# A nanobody against a response regulator receiver protein

A glutamine on a helix of the target, a bacterial response regulator receiver protein, sits amid the starting nanobody's contacts, with glutamates and nonpolar side chains nearby. The structures and binding changes described here are computed, not measured.

Target sequence: MSEKQLILTVDTNHHNLKLLNKFLEKEGYQTISANSLEELDQILNQSLKIQLVLLDLTGFKSSIWERCEQIKNRQIPFLVISPRQNTVIQQASLAHGARSMLIKPLAIKQFLGLIKSFLKD

Starting binder: EVQLVESGGGLVQPGGSLRLSCTASGMDLTDHLTGWYRQAPGNQRELAATINRVGEIKYADSVKGRFTISRDKNTVYLQMNSLKPEDTAVYYCHLFVIYPGGRFANYWGQGTQVTVSS

Predicted starting complex, target first:
Amino acid sequence: MSEKQLILTVDTNHHNLKLLNKFLEKEGYQTISANSLEELDQILNQSLKIQLVLLDLTGFKSSIWERCEQIKNRQIPFLVISPRQNTVIQQASLAHGARSMLIKPLAIKQFLGLIKSFLKD
Amino acid sequence: EVQLVESGGGLVQPGGSLRLSCTASGMDLTDHLTGWYRQAPGNQRELAATINRVGEIKYADSVKGRFTISRDKNTVYLQMNSLKPEDTAVYYCHLFVIYPGGRFANYWGQGTQVTVSS
């Protein structure tokens, strides 16, 4: 591997971000994290080569969808993570460009397999 | 330690001009996202103008054509022309730094007051 691939993680819960980032970094990825819309906007404005976004919608208001559109328009793949099955959120996520929705708790091997499938392409 | 110091605020009549400056110590601004946010009483802080690490500039719609952001190595400027009463706010210098390993920090100045009134 010549360069580490950059994953943006977005979650209002700092503890979740810390755990997810530690896991992704141990697997050889570089991470950057936003725990608010303001941080997300700053990161998106930085002209970084982000290869995947992992987005937990919990705690964000509906303005998060505008950011999802920005990510889609930059042709960055993103996955939505949800605490429970919700068909309305799933359909909204896909309509705003999400590649898939994942339900917590995440099975580690399945999660890694999905991440690798989006990054290798 | 990074510190940001704003200057150039003040009282000005509608239609007037001000130039804000923000000097950074301990950091080269040209490789980072930097800019100006503003906050009027009772409102959330909002972006006014930014310039990112590759020189791309973003303005809030409310200031386009009236404000101009620029920077050099250790100073970011905001030229504010054709000022309106609704531009009255505290203006904050902002620096966003990404360190090796993906950690980042936000630095904010103390703010400089801009008041547009007759």
């Amino acid at each position: 591997m010549s360069e580490k691939q950059l994953i943006l993680t977005v979650d209002t819960n700092h503890h979740n971000l810390k755990l997810l980032n530690k896991f992704l970094e141990k697997e050889g990825y570089q991470t950057i994290s936003a725990n608010s819309l303001e941080e997300l906007d700053q990161i998106l404005n930085q002209s970084l080569k982000i290869q995947l976004v992992l987005l937990d919608l919990t705690g964000f208001k509906s303005s998060i969808w505008e950011r999802c559109e920005q990510i889609k328009n930059r042709q960055i793949p993103f996955l939505v993570i949800s605490p429970r099955q919700n068909t309305v959120i799933q359909q909204a996520s896909l309509a705003h460009g999400a590649r898939s929705m994942l339900i917590k708790p995440l099975a580690i091997k399945q999660f890694l397999g999905l991440i690798k499938s989006f990054l290798k392409d | 330690e990074v510190q940001l110091v704003e200057s150039g605020g003040g009282l000005v009549q509608p239609g007037g001009s001000l130039r804000l400056s923000c000097t950074a110590s301990g950091m080269d601004l040209t490789d980072h996202l930097t800019g100006w946010y503003r906050q009027a009483p009772g409102n959330q802080r909002e972006l006014a103008a930014t310039i990112n690490r590759v020189g791309e500039i973003k303005y809030a719609d409310s200031v386009k054509g009236r404000f101009t952001i620029s920077r050099d190595k250790n100073t970011v400027y905001l030229q504010m022309n054709s000022l309106k009463p609704e531009d009255t706010a505290v203006y904050y210098c902002h620096l966003f730094v990404i360190y090796p390993g993906g950690r980042f920090a936000n630095y904010w100045g103390q703010g400089t007051q801009v008041t547009v009134s007759s």

That glutamine is the target's Q42. Numbering is sequential along each chain, without an antibody scheme. All mutations are in the binder, and each mutant is made from, and compared with, the best design so far.

## Mutant 1: I98L+F104H

Q: In CDR3, I98 touches target I32, Q46 and L48, while F104 lies against target I32, S33, E39 and I43. Does I98L+F104H make the binder stick better?

A: Yes, it improves predicted binding, and both mutations are carried forward. L98 touches only target L48. H104 keeps target I32 and E39 and hydrogen-bonds to the S33 backbone. A polar ring may suit this partly polar patch, but neither mutation can be credited alone.

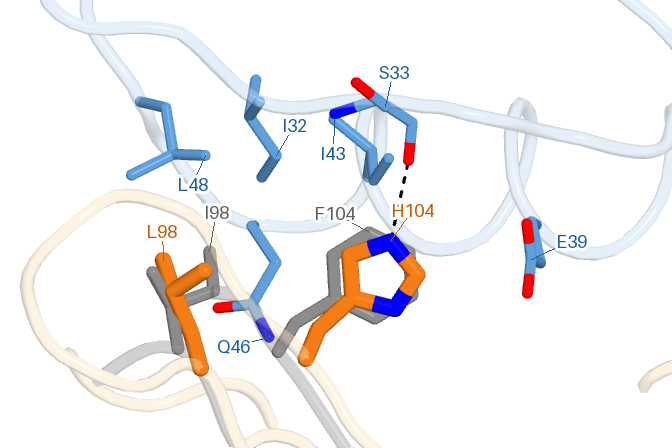
I98L+F104H near target I32, S33, E39 and L48, with old side chains gray, new ones orange and target residues blue. Throughout, dashed lines are the polar contacts of just the one model drawn; the text goes by what most predictions agree on, which may be fewer bonds.

## Mutant 2: H104T

Q: H104 reaches target I32, E39 and the S33 backbone. Is there any binding benefit from H104T?

A: None; it is a predicted liability. T104 retains only target I32. Threonine can form hydrogen bonds, but is probably too short to span this patch as a ring does.

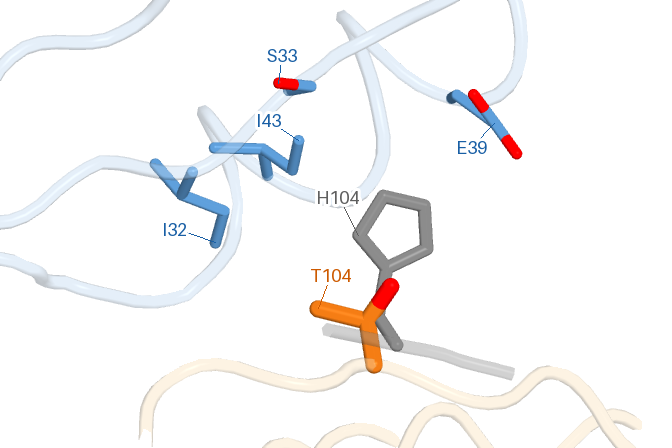
H104T near target I32, S33, E39 and I43.

## Mutant 3: R53Y+K58L

Q: In CDR2, R53 now only grazes target Q46, S47 and L48, and K58 grazes target N45. How would binding shift with R53Y+K58L?

A: It would likely weaken. Y53 brushes target L6, L48 and K49, and L58 brushes S47. The binder moves, losing L33's contacts with target Q42 and N45 and the salt bridge from framework R45 to target E38. The faint new contacts apparently cannot compensate.

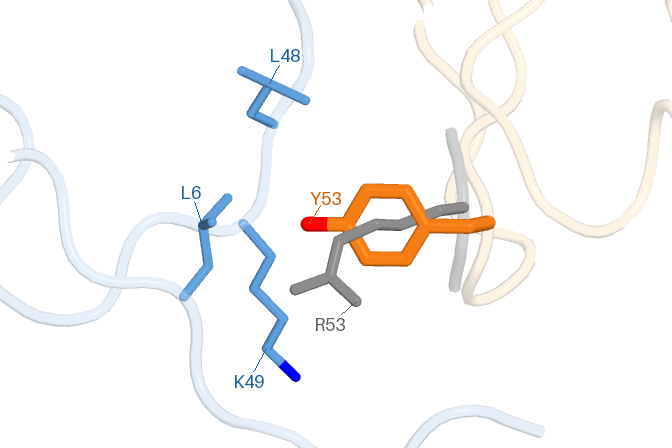
R53Y near target L6, L48 and K49, with the old binder laid onto the new pose.

## Mutant 4: P100R+H104F

Q: In CDR3, P100 has no steady target contact, while H104 meets target I32, S33 and E39. Is P100R+H104F a poorer binder than the best design so far?

A: No, it is predicted to be better, and both mutations are kept. The restored F104 gives up the hydrogen bond but regains target I43, which may reward a nonpolar ring. R100 finds no steady partner, and its contribution cannot be separated out.

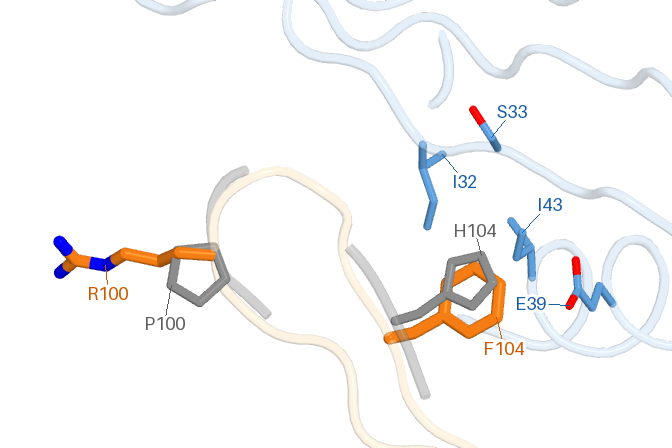
P100R+H104F, with target I32, S33, E39 and I43.

## Mutant 5: L98F

Q: L98 rests against target L48. With L98F, does the binder become less sticky?

A: Yes, much less sticky in the prediction. F98 touches target I32 as well as L48, and the binder's F96 gains target I43. These contacts do not explain the loss, though a rigid ring may fit this spot less comfortably than leucine.

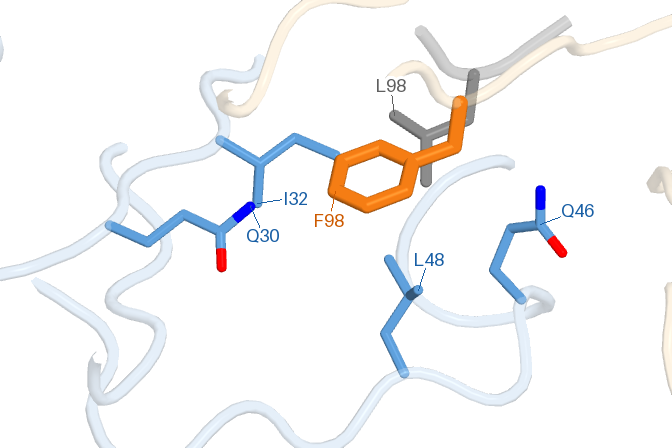
L98F near target Q30, I32, Q46 and L48.

## Mutant 6: L98R

Q: Does L98R, which replaces the leucine touching target L48 with a charged residue, help the binder stick?

A: No, it makes predicted binding worse. R98 reaches target L6 and I32 and hydrogen-bonds to Q30. The binder settles differently, separating its L33 from target Q42 and N45 and its T50 from N45. The long, charged side chain seems to gain partners at the expense of the original fit.

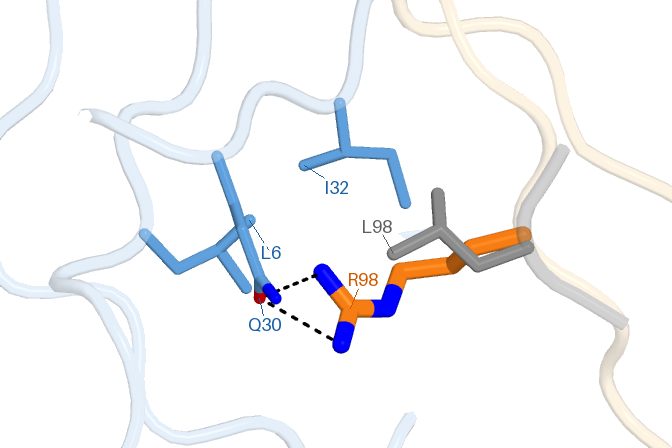
L98R near target L6, Q30 and I32, with the old binder laid onto the new pose.

## Mutant 7: N106R

Q: N106, in CDR3, hydrogen-bonds to target Q42. Does N106R bring any benefit?

A: Yes, a large predicted benefit, and it is carried forward. R106 keeps the bond to Q42, lies along target E39 and forms salt bridges with E38 and E39. In the framework, Y37 gains a hydrogen bond to target Q42, and W108 meets target E38. Arginine's reach and positive charge probably suit this acidic stretch of helix, outweighing contacts lost at target N45 and S47.

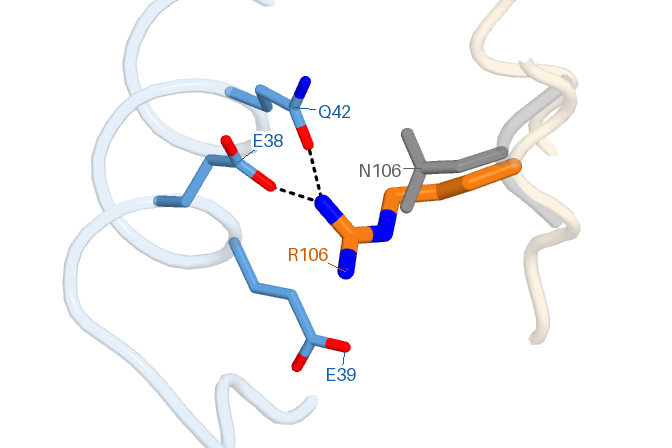
N106R near target E38, E39 and Q42.

## Mutant 8: L33V+R53W

Q: L33, in CDR1, lies against target Q42 and Q46, and R53 hydrogen-bonds to the target's Q46 backbone. What would L33V+R53W do to binding?

A: It would likely weaken sharply. V33 only skims target Q46, S47 and L48, while W53 meets L6 and L48. The binder slides, and its Y37, R45 and T50 lose their polar links to target Q42, E38 and N45, respectively. Leaving the helix probably causes the loss, though either mutation could be responsible.

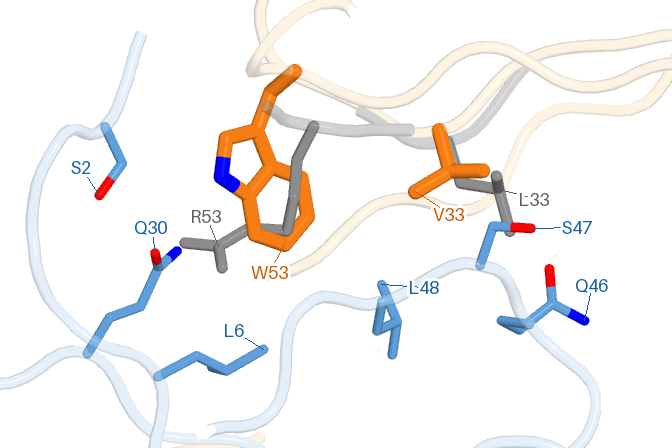
L33V+R53W near target L6, Q46, S47 and L48, with the old binder laid onto the new pose.

## Mutant 9: L33V+V54D

Q: L33 touches target Q42 and Q46, and V54, in CDR2, grazes target S47. Is L33V+V54D a poorer binder than the best design so far?

A: Yes, it is predicted to be poorer. V33 moves to target L48, and D54 meets target K49. Aspartate beside lysine is chemically reasonable, but the displaced binder loses the same polar links to the helix.

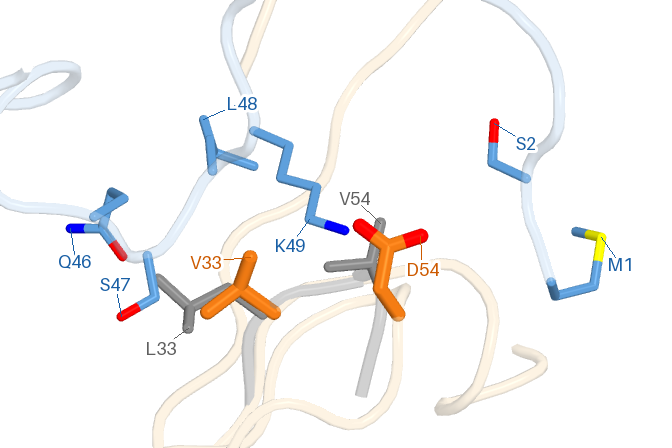
L33V+V54D near target S47, L48 and K49, with the old binder laid onto the new pose.

## Mutant 10: L33I+V54L

Q: With L33I+V54L, changing the same residues beside target Q42, Q46 and S47, does the binder become less sticky?

A: Yes, far less sticky in the model. I33 lands on target L48 and L54 on target K49. The binder's F96 gains target I32 and L48, but this nonpolar contact apparently cannot replace the links to target E38, Q42 and N45, which break again.

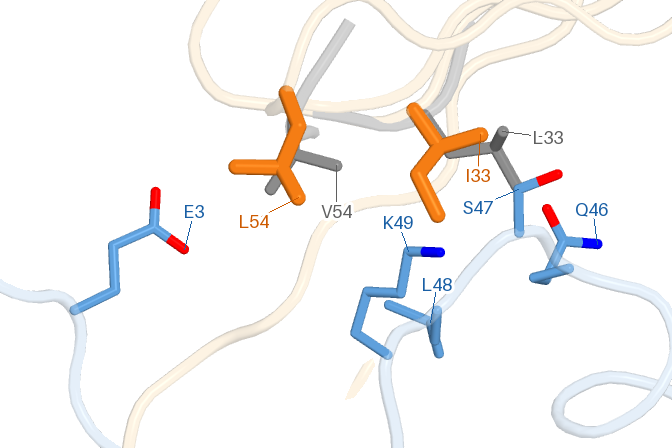
L33I+V54L near target S47, L48 and K49, with the old binder laid onto the new pose.

## Mutant 11: L98V+G101E

Q: In CDR3, L98 touches target L48, and G101 brushes target Q30 and T31. Does L98V+G101E make the binder stick better?

A: No, predicted binding is much worse. V98 touches target Q46 instead of L48, E101 has no steady partner, and F104 loses target E39 and I43. A shorter side chain or the loss of a flexible glycine could each unsettle the loop.

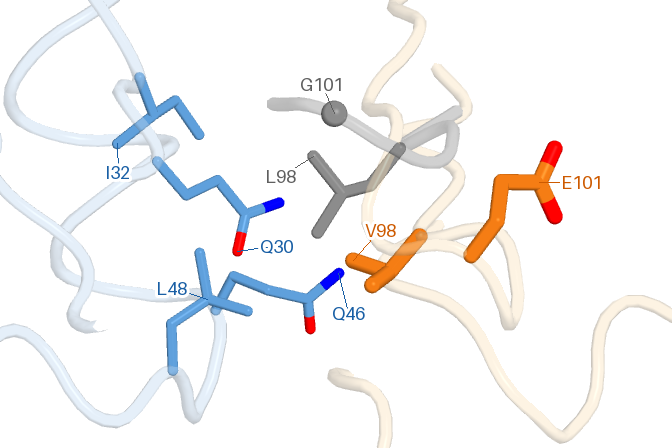
L98V+G101E near target Q30, I32, Q46 and L48.

## Mutant 12: L98V

Q: Is there any benefit from L98V alone, shortening the residue that meets target L48?

A: None; it is a large predicted liability, even without G101E. V98 touches target I32, Q46 and L48, while the binder's L33 and F96 stop packing against Q46. Valine may disturb its neighbors' fit, but the contacts do not clearly explain so large a loss.

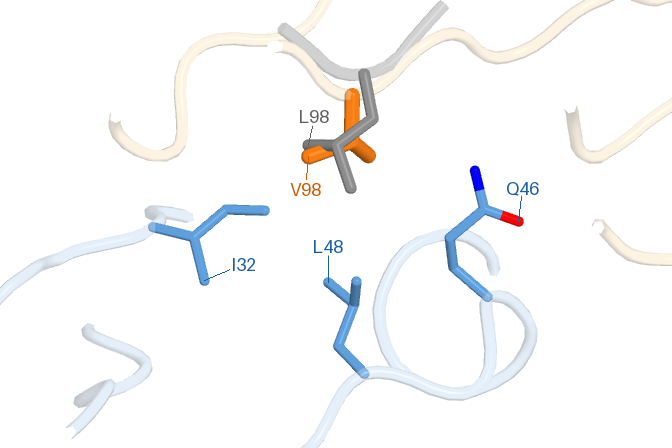
L98V near target I32, Q46 and L48.

## Mutant 13: L33V

Q: L33 rests against target Q42 and Q46. How would binding shift with L33V alone?

A: It would likely weaken greatly. V33 goes to target L48, and the links to target E38, Q42 and N45 break, so this mutation suffices to displace the binder. Leucine's reach probably helps seat it on the helix. The milder loss in mutant 9 suggests that V54D partly compensates there.

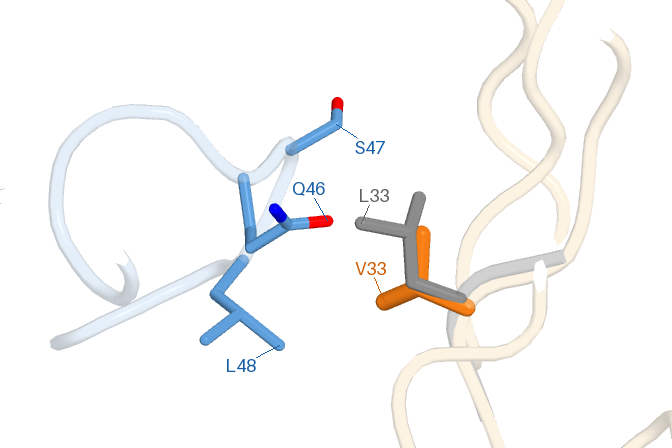
L33V near target Q46, S47 and L48, with the old binder laid onto the new pose.

## Mutant 14: F104Y+R106T

Q: F104 covers target I32, E39 and I43, while R106 engages target E38, E39 and Q42. Is F104Y+R106T a poorer binder than the best design so far?

A: Yes, the model rates it poorer. Y104 keeps target I32 and I43 and hydrogen-bonds to E39 and the S33 backbone. T106 only grazes target Q42, and the binder's Y37 and W108 lose their contacts. The missing salt bridges are a plausible cause, but tyrosine's own effect is not isolated.

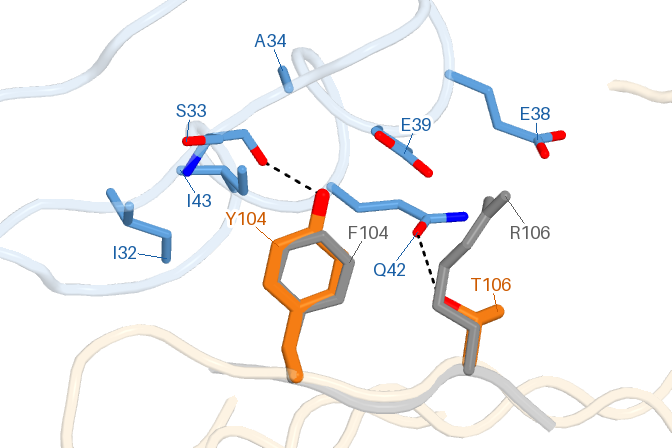
F104Y+R106T near target I32, S33, E38, E39, Q42 and I43.

## Mutant 15: F104G

Q: F104G removes the ring lying against target I32, E39 and I43. Does the binder become less sticky?

A: Yes, it is predicted to be far less sticky. The model cannot place this mutant reliably, so its contacts are unknown. Glycine presumably leaves the patch uncovered and may also loosen CDR3.

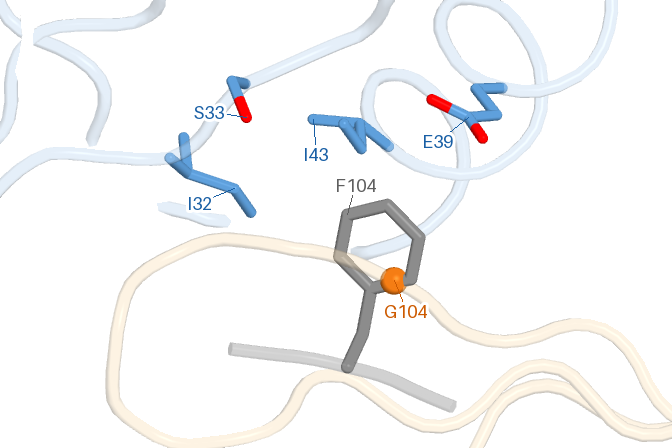
F104G, with target I32, S33, E39 and I43.

## Mutant 16: F104I

Q: Does F104I, placing a branched side chain where the ring meets target I32, E39 and I43, improve binding?

A: No, it makes predicted binding much worse. I104 keeps target I32 and E39 but misses I43, although the binder's L98 gains I32. Nonpolar character alone seems insufficient, and a broad, flat ring probably fits better.

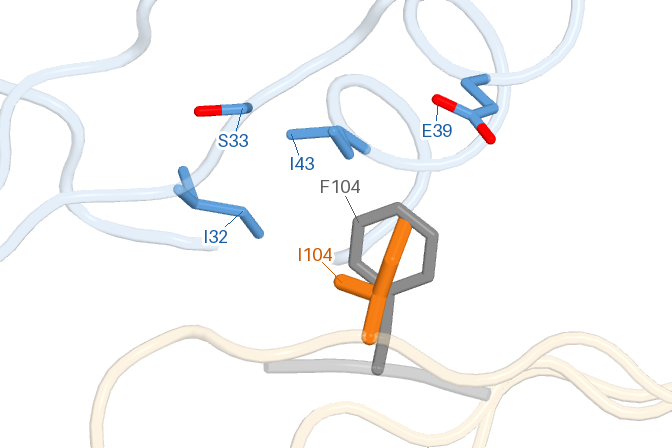
F104I near target I32, S33, E39 and I43.

## Mutant 17: L33N+T50H

Q: L33 touches target Q42 and Q46, and T50, in CDR2, hydrogen-bonds to target N45. Is there any gain from L33N+T50H?

A: None; it is a severe predicted liability. Both new residues merely skim the target loop around Q46 and S47. The repositioned binder gains a salt bridge from its E56 to target K49 but loses links to target E38, Q42 and the N45 backbone. Either a polar N33 or a bulky H50 could unseat it.

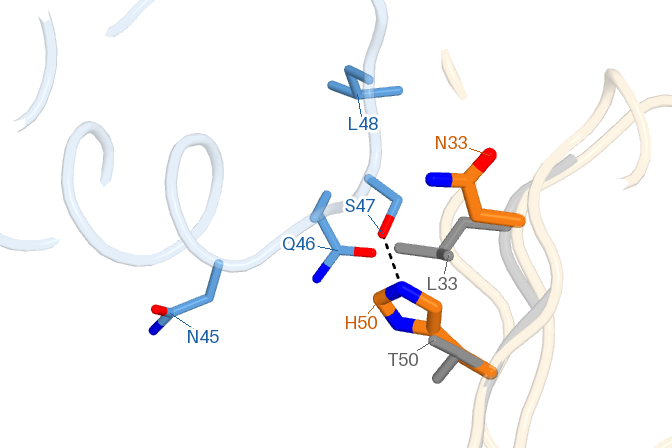
L33N+T50H near target N45, Q46, S47 and L48, with the old binder laid onto the new pose.

## Mutant 18: L33I

Q: How would binding change with L33I alone, swapping the leucine against target Q42 and Q46 for its isomer?

A: It would likely weaken sharply. I33 moves to target S47 and L48, and the links to target E38, Q42 and N45 are lost. Isoleucine matches leucine in size but, like valine, branches next to the backbone, so shape appears to matter here.

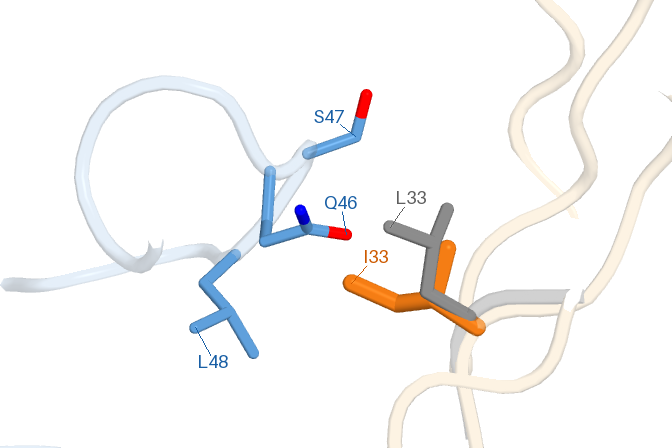
L33I near target Q46, S47 and L48, with the old binder laid onto the new pose.

## What this target wants from a binder

The best design is mutant 7, which differs from the start by I98L+P100R+N106R. It is predicted to bind far better, with a confidently modelled interface.

Final binder: EVQLVESGGGLVQPGGSLRLSCTASGMDLTDHLTGWYRQAPGNQRELAATINRVGEIKYADSVKGRFTISRDKNTVYLQMNSLKPEDTAVYYCHLFVLYRGGRFARYWGQGTQVTVSS

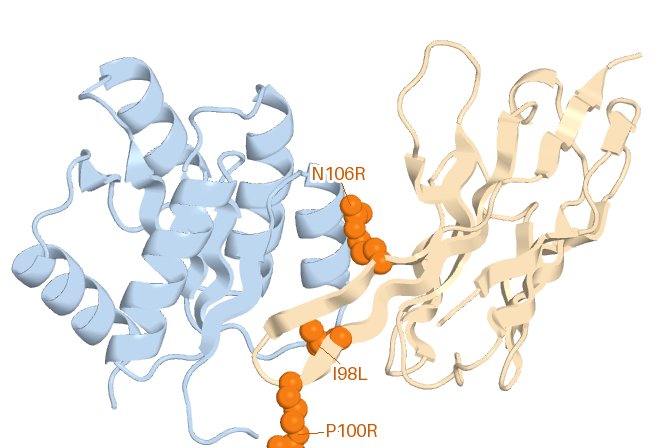
The final complex, with the target pale blue, the binder pale orange and the side chains that differ from the start as orange spheres.

The predictions favor a binder seated on the target helix around Q42. Arginine at binder position 106 pairs with target E38 and E39 while hydrogen-bonding to Q42. The binder's Y37 and H94 also bond to Q42, its R45 and W108 meet E38, and its T50 and N52 hold N45. Binder F96 covers target Q42, I43 and Q46, and R53 bonds to the Q46 backbone. These supporting residues are not tested singly, and R100 has no evident role.

At the nonpolar positions, the predictions favor particular shapes: leucine at binder 33 against target Q42 and Q46, leucine at 98 against target L48, and an aromatic ring at 104 over target I32, E39 and I43.

They disfavor valine or isoleucine at 33, valine, phenylalanine or arginine at 98, and small or branched residues at 104. They also count against mutations that trade the hold on the target helix for new contacts along its S47–K49 loop.